# A minibinder for a polymer-forming cytoskeletal protein

The starting design is a 64-residue minibinder that lays one strand alongside a strand of its target, a polymer-forming cytoskeletal protein from Halomonadaceae. All structures and binding effects here are inferred by computation, not observed.

Target sequence: MSIIGSHTRVQGDIDADEDLTVAGYVQGTIICKQNTVTLGSGSCVNGDVYAHTLHVSGEVEGNLVASHRATIHKGASVRGMIVAPCLMLEDGSTFQGSIDMDPEHELLKSAFGEPATNRRPRSTPSLEVSDGSAAESVADEPLSSPELEDDARPAESST

Starting design: SNYDLNITGGGAEAINLFLSILGQQRPLTRKEFDKYIDKIREDLKDNPDIFEQIRRILRQMVRD

Computed backbone of the complex, before any changes:
């Protein structure tokens, strides 16, 4: 789990392959495709957020894209677009903008692949990645954390 | 698919019912619409602007 502290300001993109909590300020894109992003109370994000599961308790201006679920908690303020197949807004939250809950939405497809799962066939012989095949059912399998020490992965997936 | 919503607190049960309906990604019958709207109107009595936004969106989902 990574934490951006409340007195921290990030300007740029964040790519996390573990759960991420933001308590400070971020201007840029947050990408956390297989894990949970939590935007804590008092946090402020100006930009886009891509996560498997998203919890918002702070302020966001931009696009929020969750492949599984987004919850806008009490006290949160969101302006922009939310794309998620499941969305919950708690009492005391504020949202202004557009909501699209189509699991085939362009942003979900471009950032996460198929809505039900990322079918990652082990690209060709590449020795790198076989995600534990549990990939077929989406059950929040934590296959993302352990298998990333493979510096030997060939990158010739431009096929 | 694109929907605009202003929520300033209050009525969370109605709003989440509305979102669960949206997530089903299917049209509503007139009977379903009438039933949902009666429940949503009651919960959002103090927030008429939000109620009207939801009603407009759900009405576009009615088949027929």
């Amino acid at each position: 789990m990574s934490i951006i502290g409340s007195h921290t300001r990030v300007q740029g993109d964040i790519d996390a392959d573990e759960d991420l909590t933001v308590a400070g300020y971020v201007q840029g894109t947050i990408i956390c495709k297989q894990n949970t992003v939590t935007l804590g109370s008092g946090s402020c994000v100006n930009g886009d957020v891509y996560a498997h599961t998203l919890h918002v308790s702070g302020e966001v201006e931009g696009n929020l894209v969750a492949s599984h679920r987004a919850t806008i908690h009490k006290g949160a303020s969101v302006r922009g677009m939310i794309v998620a197949p499941c969305l919950m807004l708690e009492d005391g939250s504020t949202f202004q903008g557009s909501i699209d809950m189509d699991p085939e939405h362009e942003l979900l497809k471009s950032a996460f692949g198929e809505p039900a799962t990322n079918r990652r066939p082990r690209s060709t012989p590449s020795l790198e990645v076989s995600d534990g095949s549990a990939a077929e059912s989406v059950a929040d399998e934590p296959l993302s954390s352990p298998e990333l020490e493979d510096d030997a992965r060939p990158a010739e997936s431009s096929t | 698919s694109n929907y605009d919503l202003n929520i300033t607190g209050g009525g969370a049960e109605a709003i989440n019912l509305f979102l669960s309906i949206l997530g089903q990604q299917r049209p509503l019958t007139r009977k379903e619409f009438d039933k949902y709207i009666d429940k949503i109107r009651e919960d959002l009595k103090d927030n008429p602007d939000i109620f009207e936004q939801i009603r407009r969106i759900l009405r576009q989902m009615v088949r027929d």

Binder Tyr3, Leu5 and Ile7 form backbone hydrogen bonds with target Ile99, Gly97 and Phe95, respectively. The binder's first helix adds side-chain packing against target Leu87, Met88, Leu89, Asp91 and Met101. This design is the initial running best.

## Asn2His + Tyr3Gln + Asn6Ile

Binder Asn2 rests against target Ser98, Tyr3 lies on Ile99, and Asn6 grazes Phe95. The predicted verdict on this candidate is reduced binding. No reliable pose emerges, though losing the aromatic ring may cost hydrophobic packing.

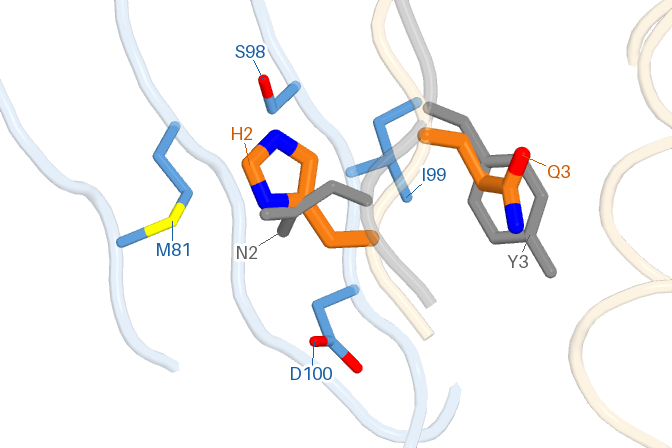
Asn2His + Tyr3Gln overlaid on the earlier pose, with old side chains gray, new ones orange, and target residues, including Ser98 and Ile99, blue. Only one of the repeated predictions is pictured each time, with dashes for its possible hydrogen bonds; the text counts only contacts that most of the models share.

## Asp4Tyr + Leu5Val + Asn6Trp

Binder Asp4 hydrogen-bonds to target Ser98, while Leu5 presses on target Phe95 and Asn6 skims it. There is reason to expect that these changes make binding much weaker. The new contacts are uncertain, but the shorter valine may reach Phe95 poorly.

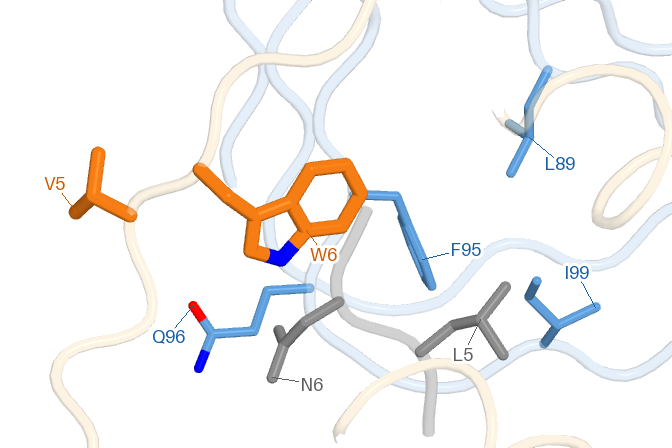
Leu5Val + Asn6Trp overlaid on the earlier pose, near target Phe95 and Gln96.

## Asp4Leu + Asn6Leu + Ile15Val

Binder Asp4 and Asn6, beside target Ser98 and Phe95, now change along with Ile15, which meets target Leu89. In this variant, the modelled interaction is greatly weakened. Its placement is unclear. Leucine cannot keep aspartate's side-chain hydrogen bond, and valine offers less packing surface, so either loss could contribute.

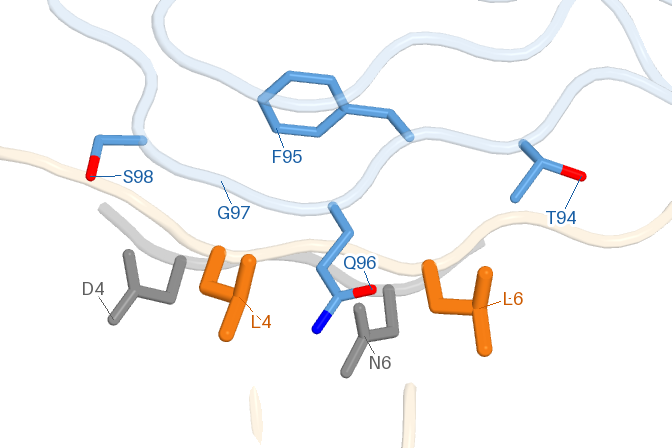
Asp4Leu + Asn6Leu overlaid on the earlier pose, near target Phe95 and Ser98.

## Asp4Glu + Gly23Arg + Gln25Arg

Binder Asp4 bonds to target Ser98, and Gly23 brushes target Pro85 and Met101. Binder Gln25 hydrogen-bonds to the Met101 backbone and leans on target Asp102 and Pro103. The computed verdict is sharply reduced binding, without a dependable pose. Two long, positive side chains may crowd this end of the helix.

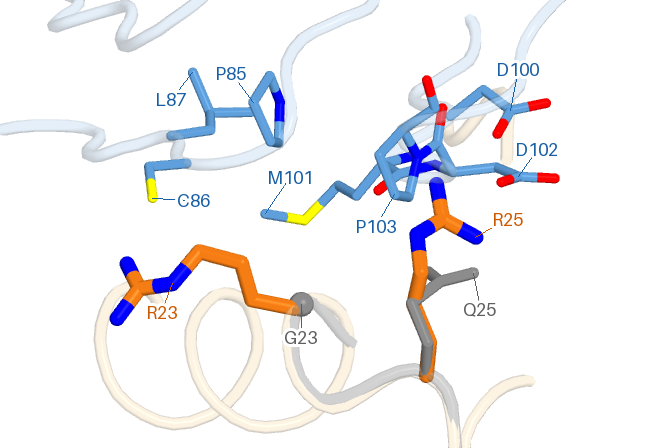
Gly23Arg + Gln25Arg overlaid on the earlier pose, near target Pro85, Met101 and Asp102.

## Leu5Lys

Binder Leu5 sits against target Phe95 and pairs its backbone with Gly97. We can expect lysine here to make binding much weaker. No convincing pose is found, probably because a charge is costly to bury beside this hydrophobic surface.

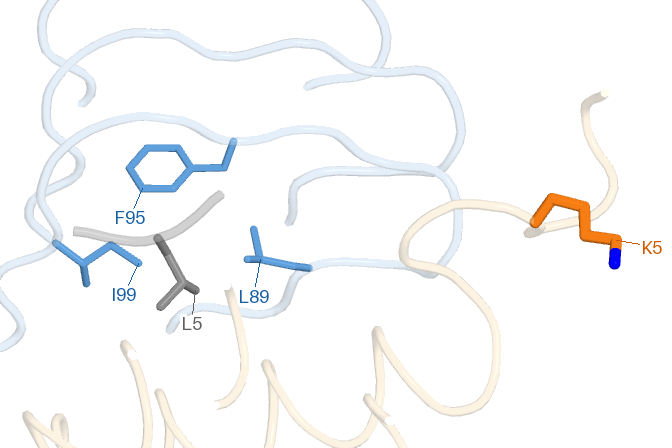
Leu5Lys overlaid on the earlier pose, near target Leu89, Phe95 and Ile99.

## Tyr3Gln

Binder Tyr3 both pairs with and packs against target Ile99. In the Tyr3Gln variant, the predicted interaction is weakened, and the pose is uncertain. Glutamine can make the same backbone bonds, so the ring itself seems useful. This change could explain the first candidate's result.

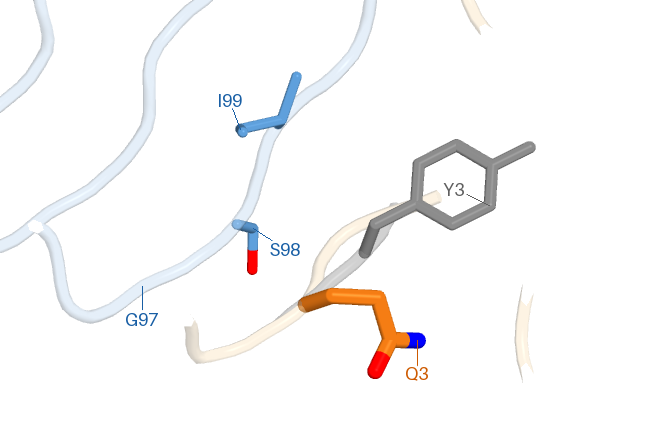
Tyr3Gln overlaid on the earlier pose, near target Ser98 and Ile99.

## Gly23Arg

Binder Gly23, in the first helix, lightly touches target Pro85 and Met101. The modelled verdict on arginine alone is reduced binding. Its contacts cannot be assigned, but there may be too little room for a long, charged side chain.

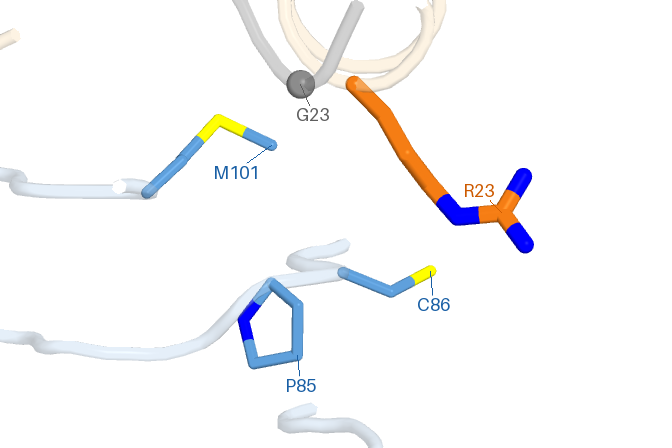
Gly23Arg beside target Pro85, Cys86 and Met101.

## Asn6Ile + Gly11Tyr + Gly23Thr

Binder Asn6, Gly11 and Gly23 make glancing contact with target Phe95, Asp91 and Met101, respectively. These changes are expected to make binding much weaker. The binder has no clear placement. One possibility is that its loop needs a backbone shape at position 11 that glycine adopts most easily.

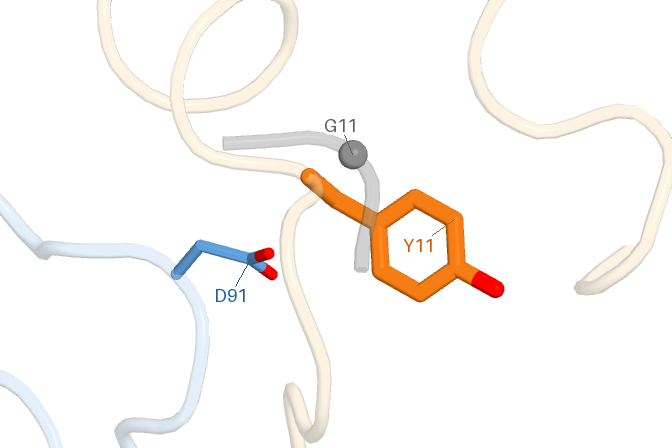
Gly11Tyr overlaid on the earlier pose, near target Asp91.

## Asn2Gln + Leu5Lys + Gly23Ser

Binder Asn2 meets target Ser98, Leu5 meets Phe95, and Gly23 just reaches Pro85 and Met101. In this variant, the computed interaction is greatly weakened, with no trustworthy pose. Leu5Lys does similar harm alone, so we learn little about its companions.

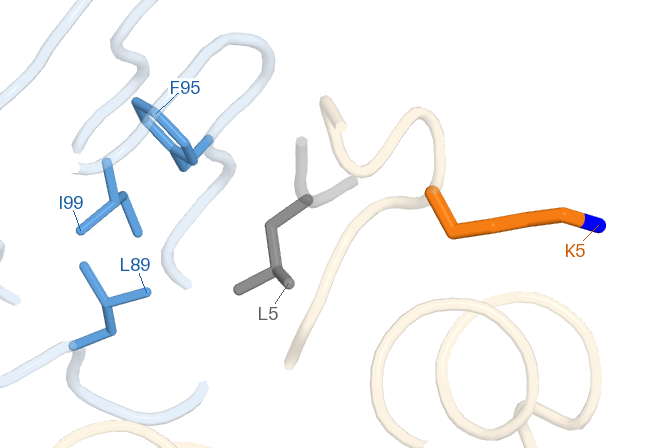
Leu5Lys overlaid on the earlier pose, beside target Leu89, Phe95 and Ile99.

## Gln25Trp

Binder loop residue Gln25 bonds to the backbone of target Met101 and rests on Asp102 and Pro103. The predicted verdict is reduced binding. The pose is unresolved, but a rigid indole probably cannot reproduce the flexible amide's fit.

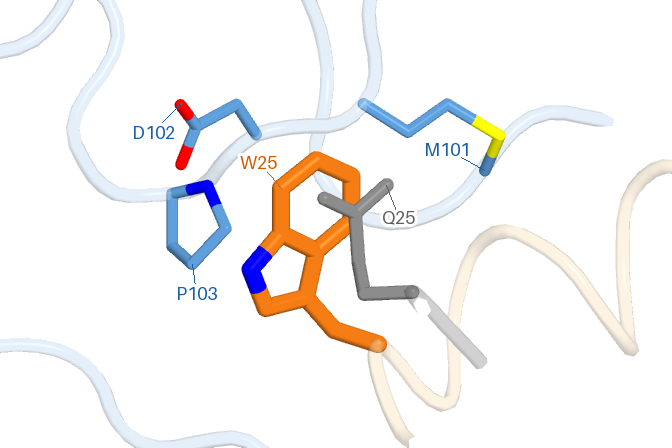
Gln25Trp beside target Met101, Asp102 and Pro103.

## Asn2Thr

Binder Asn2 lies just before the strand, against target Ser98. There is reason to expect that threonine makes binding much stronger, and this candidate becomes the running best.

Thr2 hydrogen-bonds to target Asp100. Its hydroxyl suits a carboxylate partner, and its branched shape favors an extended backbone, so it may secure the end of the paired strands. The gain comes even though binder Ile7 loses its packing against target Leu89.

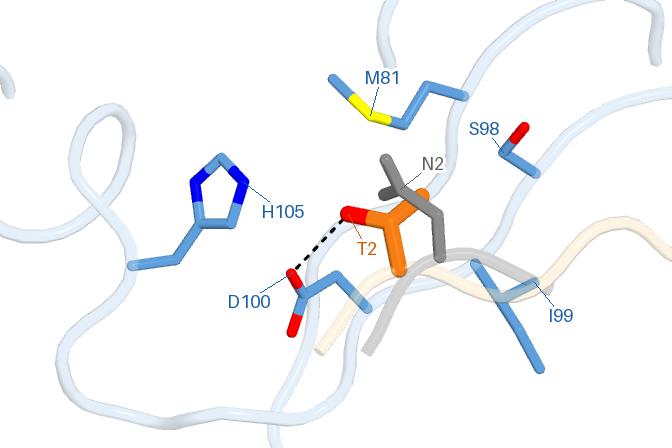
Asn2Thr beside target Ser98 and Asp100.

## Asp4Phe + Gly23Ala + Ile54Met

With Thr2 carried forward, binder Asp4 still bonds to target Ser98, and Gly23 grazes Pro85 and Met101. Ile54, in the binder's third helix, makes no lasting target contact. In this variant, the modelled interaction is greatly weakened.

Phe4 now packs against Ser98 and Ala23 against Met101, while Met54 stays off the interface. These contacts do not explain the loss.

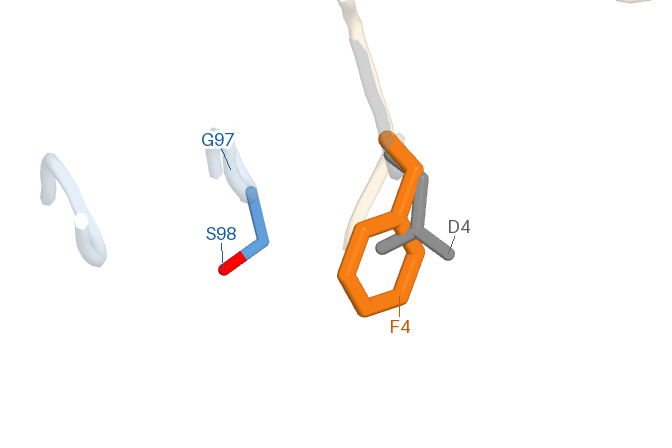
Asp4Phe beside target Gly97 and Ser98.

## Lys35Arg

Lys35, in the binder's second helix, has no consistent contact with the target. The computed verdict is essentially unchanged binding, so the change is not kept. Arginine also stays off the interface and preserves the charge, which probably explains the result.

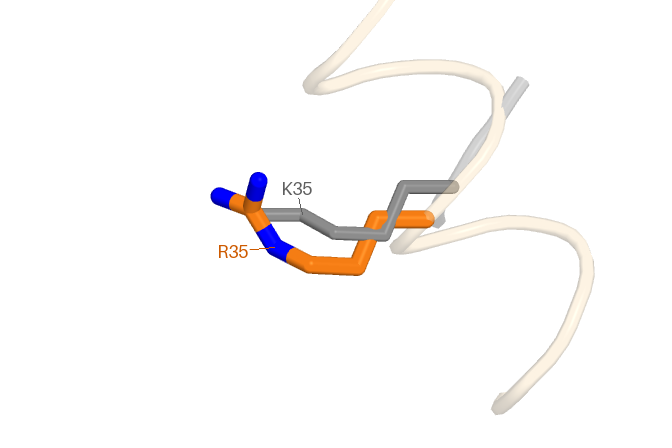
Lys35Arg, with no target residue close enough to draw.

## Thr2Lys + Tyr3Val + Gly10Lys

Binder Thr2 bonds to target Asp100, Tyr3 pairs with Ile99, and Gly10 now only skims Asp91 and Gly92. We can expect these changes to make binding much weaker. No firm pose is available, but losing the hydroxyl, the ring or the loop's flexibility could each matter.

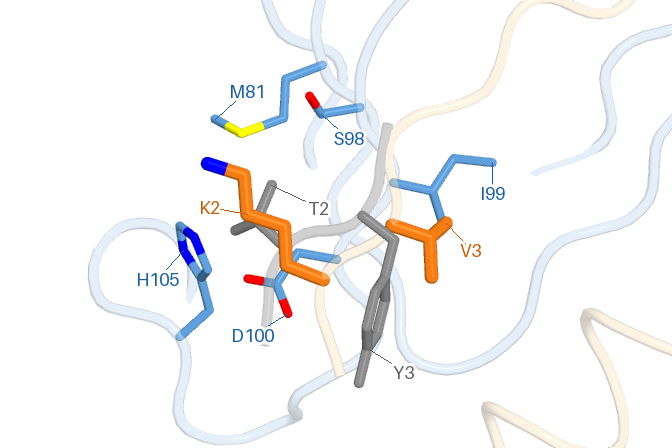
Thr2Lys + Tyr3Val beside target Ile99 and Asp100.

## Thr2Arg + Gly10Ala + Gln25Arg

Binder Thr2 and Gly10, beside target Asp100 and Asp91, change together with Gln25, which lies against target Met101, Asp102 and Pro103. In this variant, the predicted interaction is greatly weakened, and the new contacts are unknown. Placing positive charges near the target's aspartates seems no substitute for a close fit.

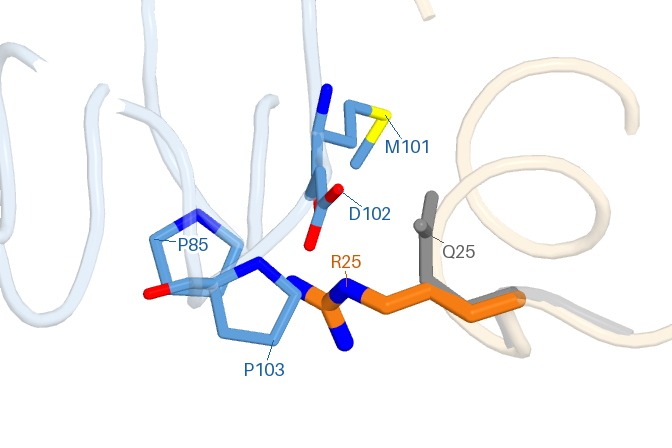
Gln25Arg overlaid on the earlier pose, near target Met101, Asp102 and Pro103.

## Asp4Phe + Gly23Ala + Phe33Tyr

Binder Asp4 bonds to target Ser98, and Gly23 brushes Pro85 and Met101. Phe33, in the binder's second helix, has no persistent target contact. The predicted verdict is improved binding, and all three changes join Thr2 in the running best.

Phe4 trades a hydrogen bond for packing against Ser98, Ala23 settles against Met101, and Tyr33 remains off the interface. Phenylalanine suits strands and alanine suits helices, which may help, but no change is isolated. The same pair fares far worse alongside Ile54Met, suggesting that position 33, position 54 or both act through the binder's own fold.

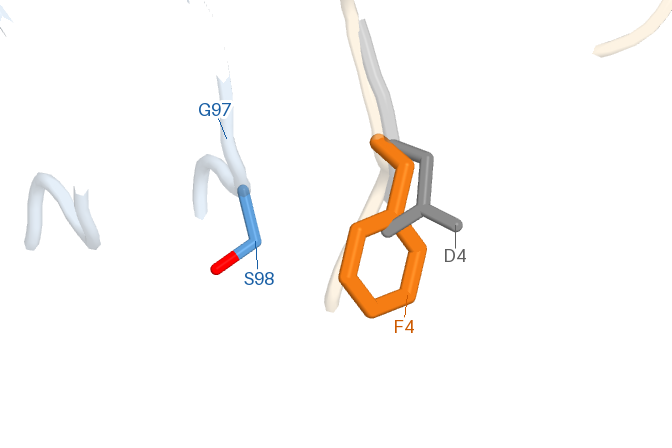
Asp4Phe beside target Gly97 and Ser98.

## The design with Asn2Thr + Asp4Phe + Gly23Ala + Phe33Tyr

This is the best design overall, with a confidently modelled interface and much stronger predicted binding than the start.

Final design: STYFLNITGGGAEAINLFLSILAQQRPLTRKEYDKYIDKIREDLKDNPDIFEQIRRILRQMVRD

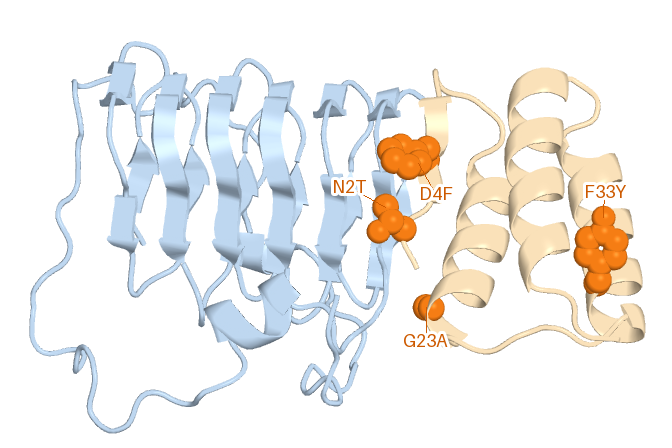
The final complex, with the target pale blue, the binder pale orange, and side chains that differ from the start as orange spheres.

## What this target wants

The predictions favor a binder strand whose positions 3, 5, 7 and adjoining Gly9 pair through the backbone with target Ile99, Gly97, Phe95 and Ser93. They favor threonine at binder position 2 to reach target Asp100, tyrosine over glutamine at 3, and hydrophobic leucine at 5. Phenylalanine at 4 and alanine at 23 are supported only in combination with Tyr33.

On the binder's helix, nonpolar Ile15, Leu19 and Leu22 cover the patch formed by target Leu87, Leu89 and Met101, while binder Asn16 bonds to the Leu89 backbone. Binder Gly11 and Ala12 offer backbone hydrogen bonds to target Asp91. These roles rest on modelled contacts rather than single changes.

The predictions disfavor lysine at binder position 5, arginine at 23 and tryptophan in place of Gln25. More tentatively, they argue against replacing Gly10 or Gly11, putting a long positive side chain at 2, or assuming that residues away from the interface can be changed freely.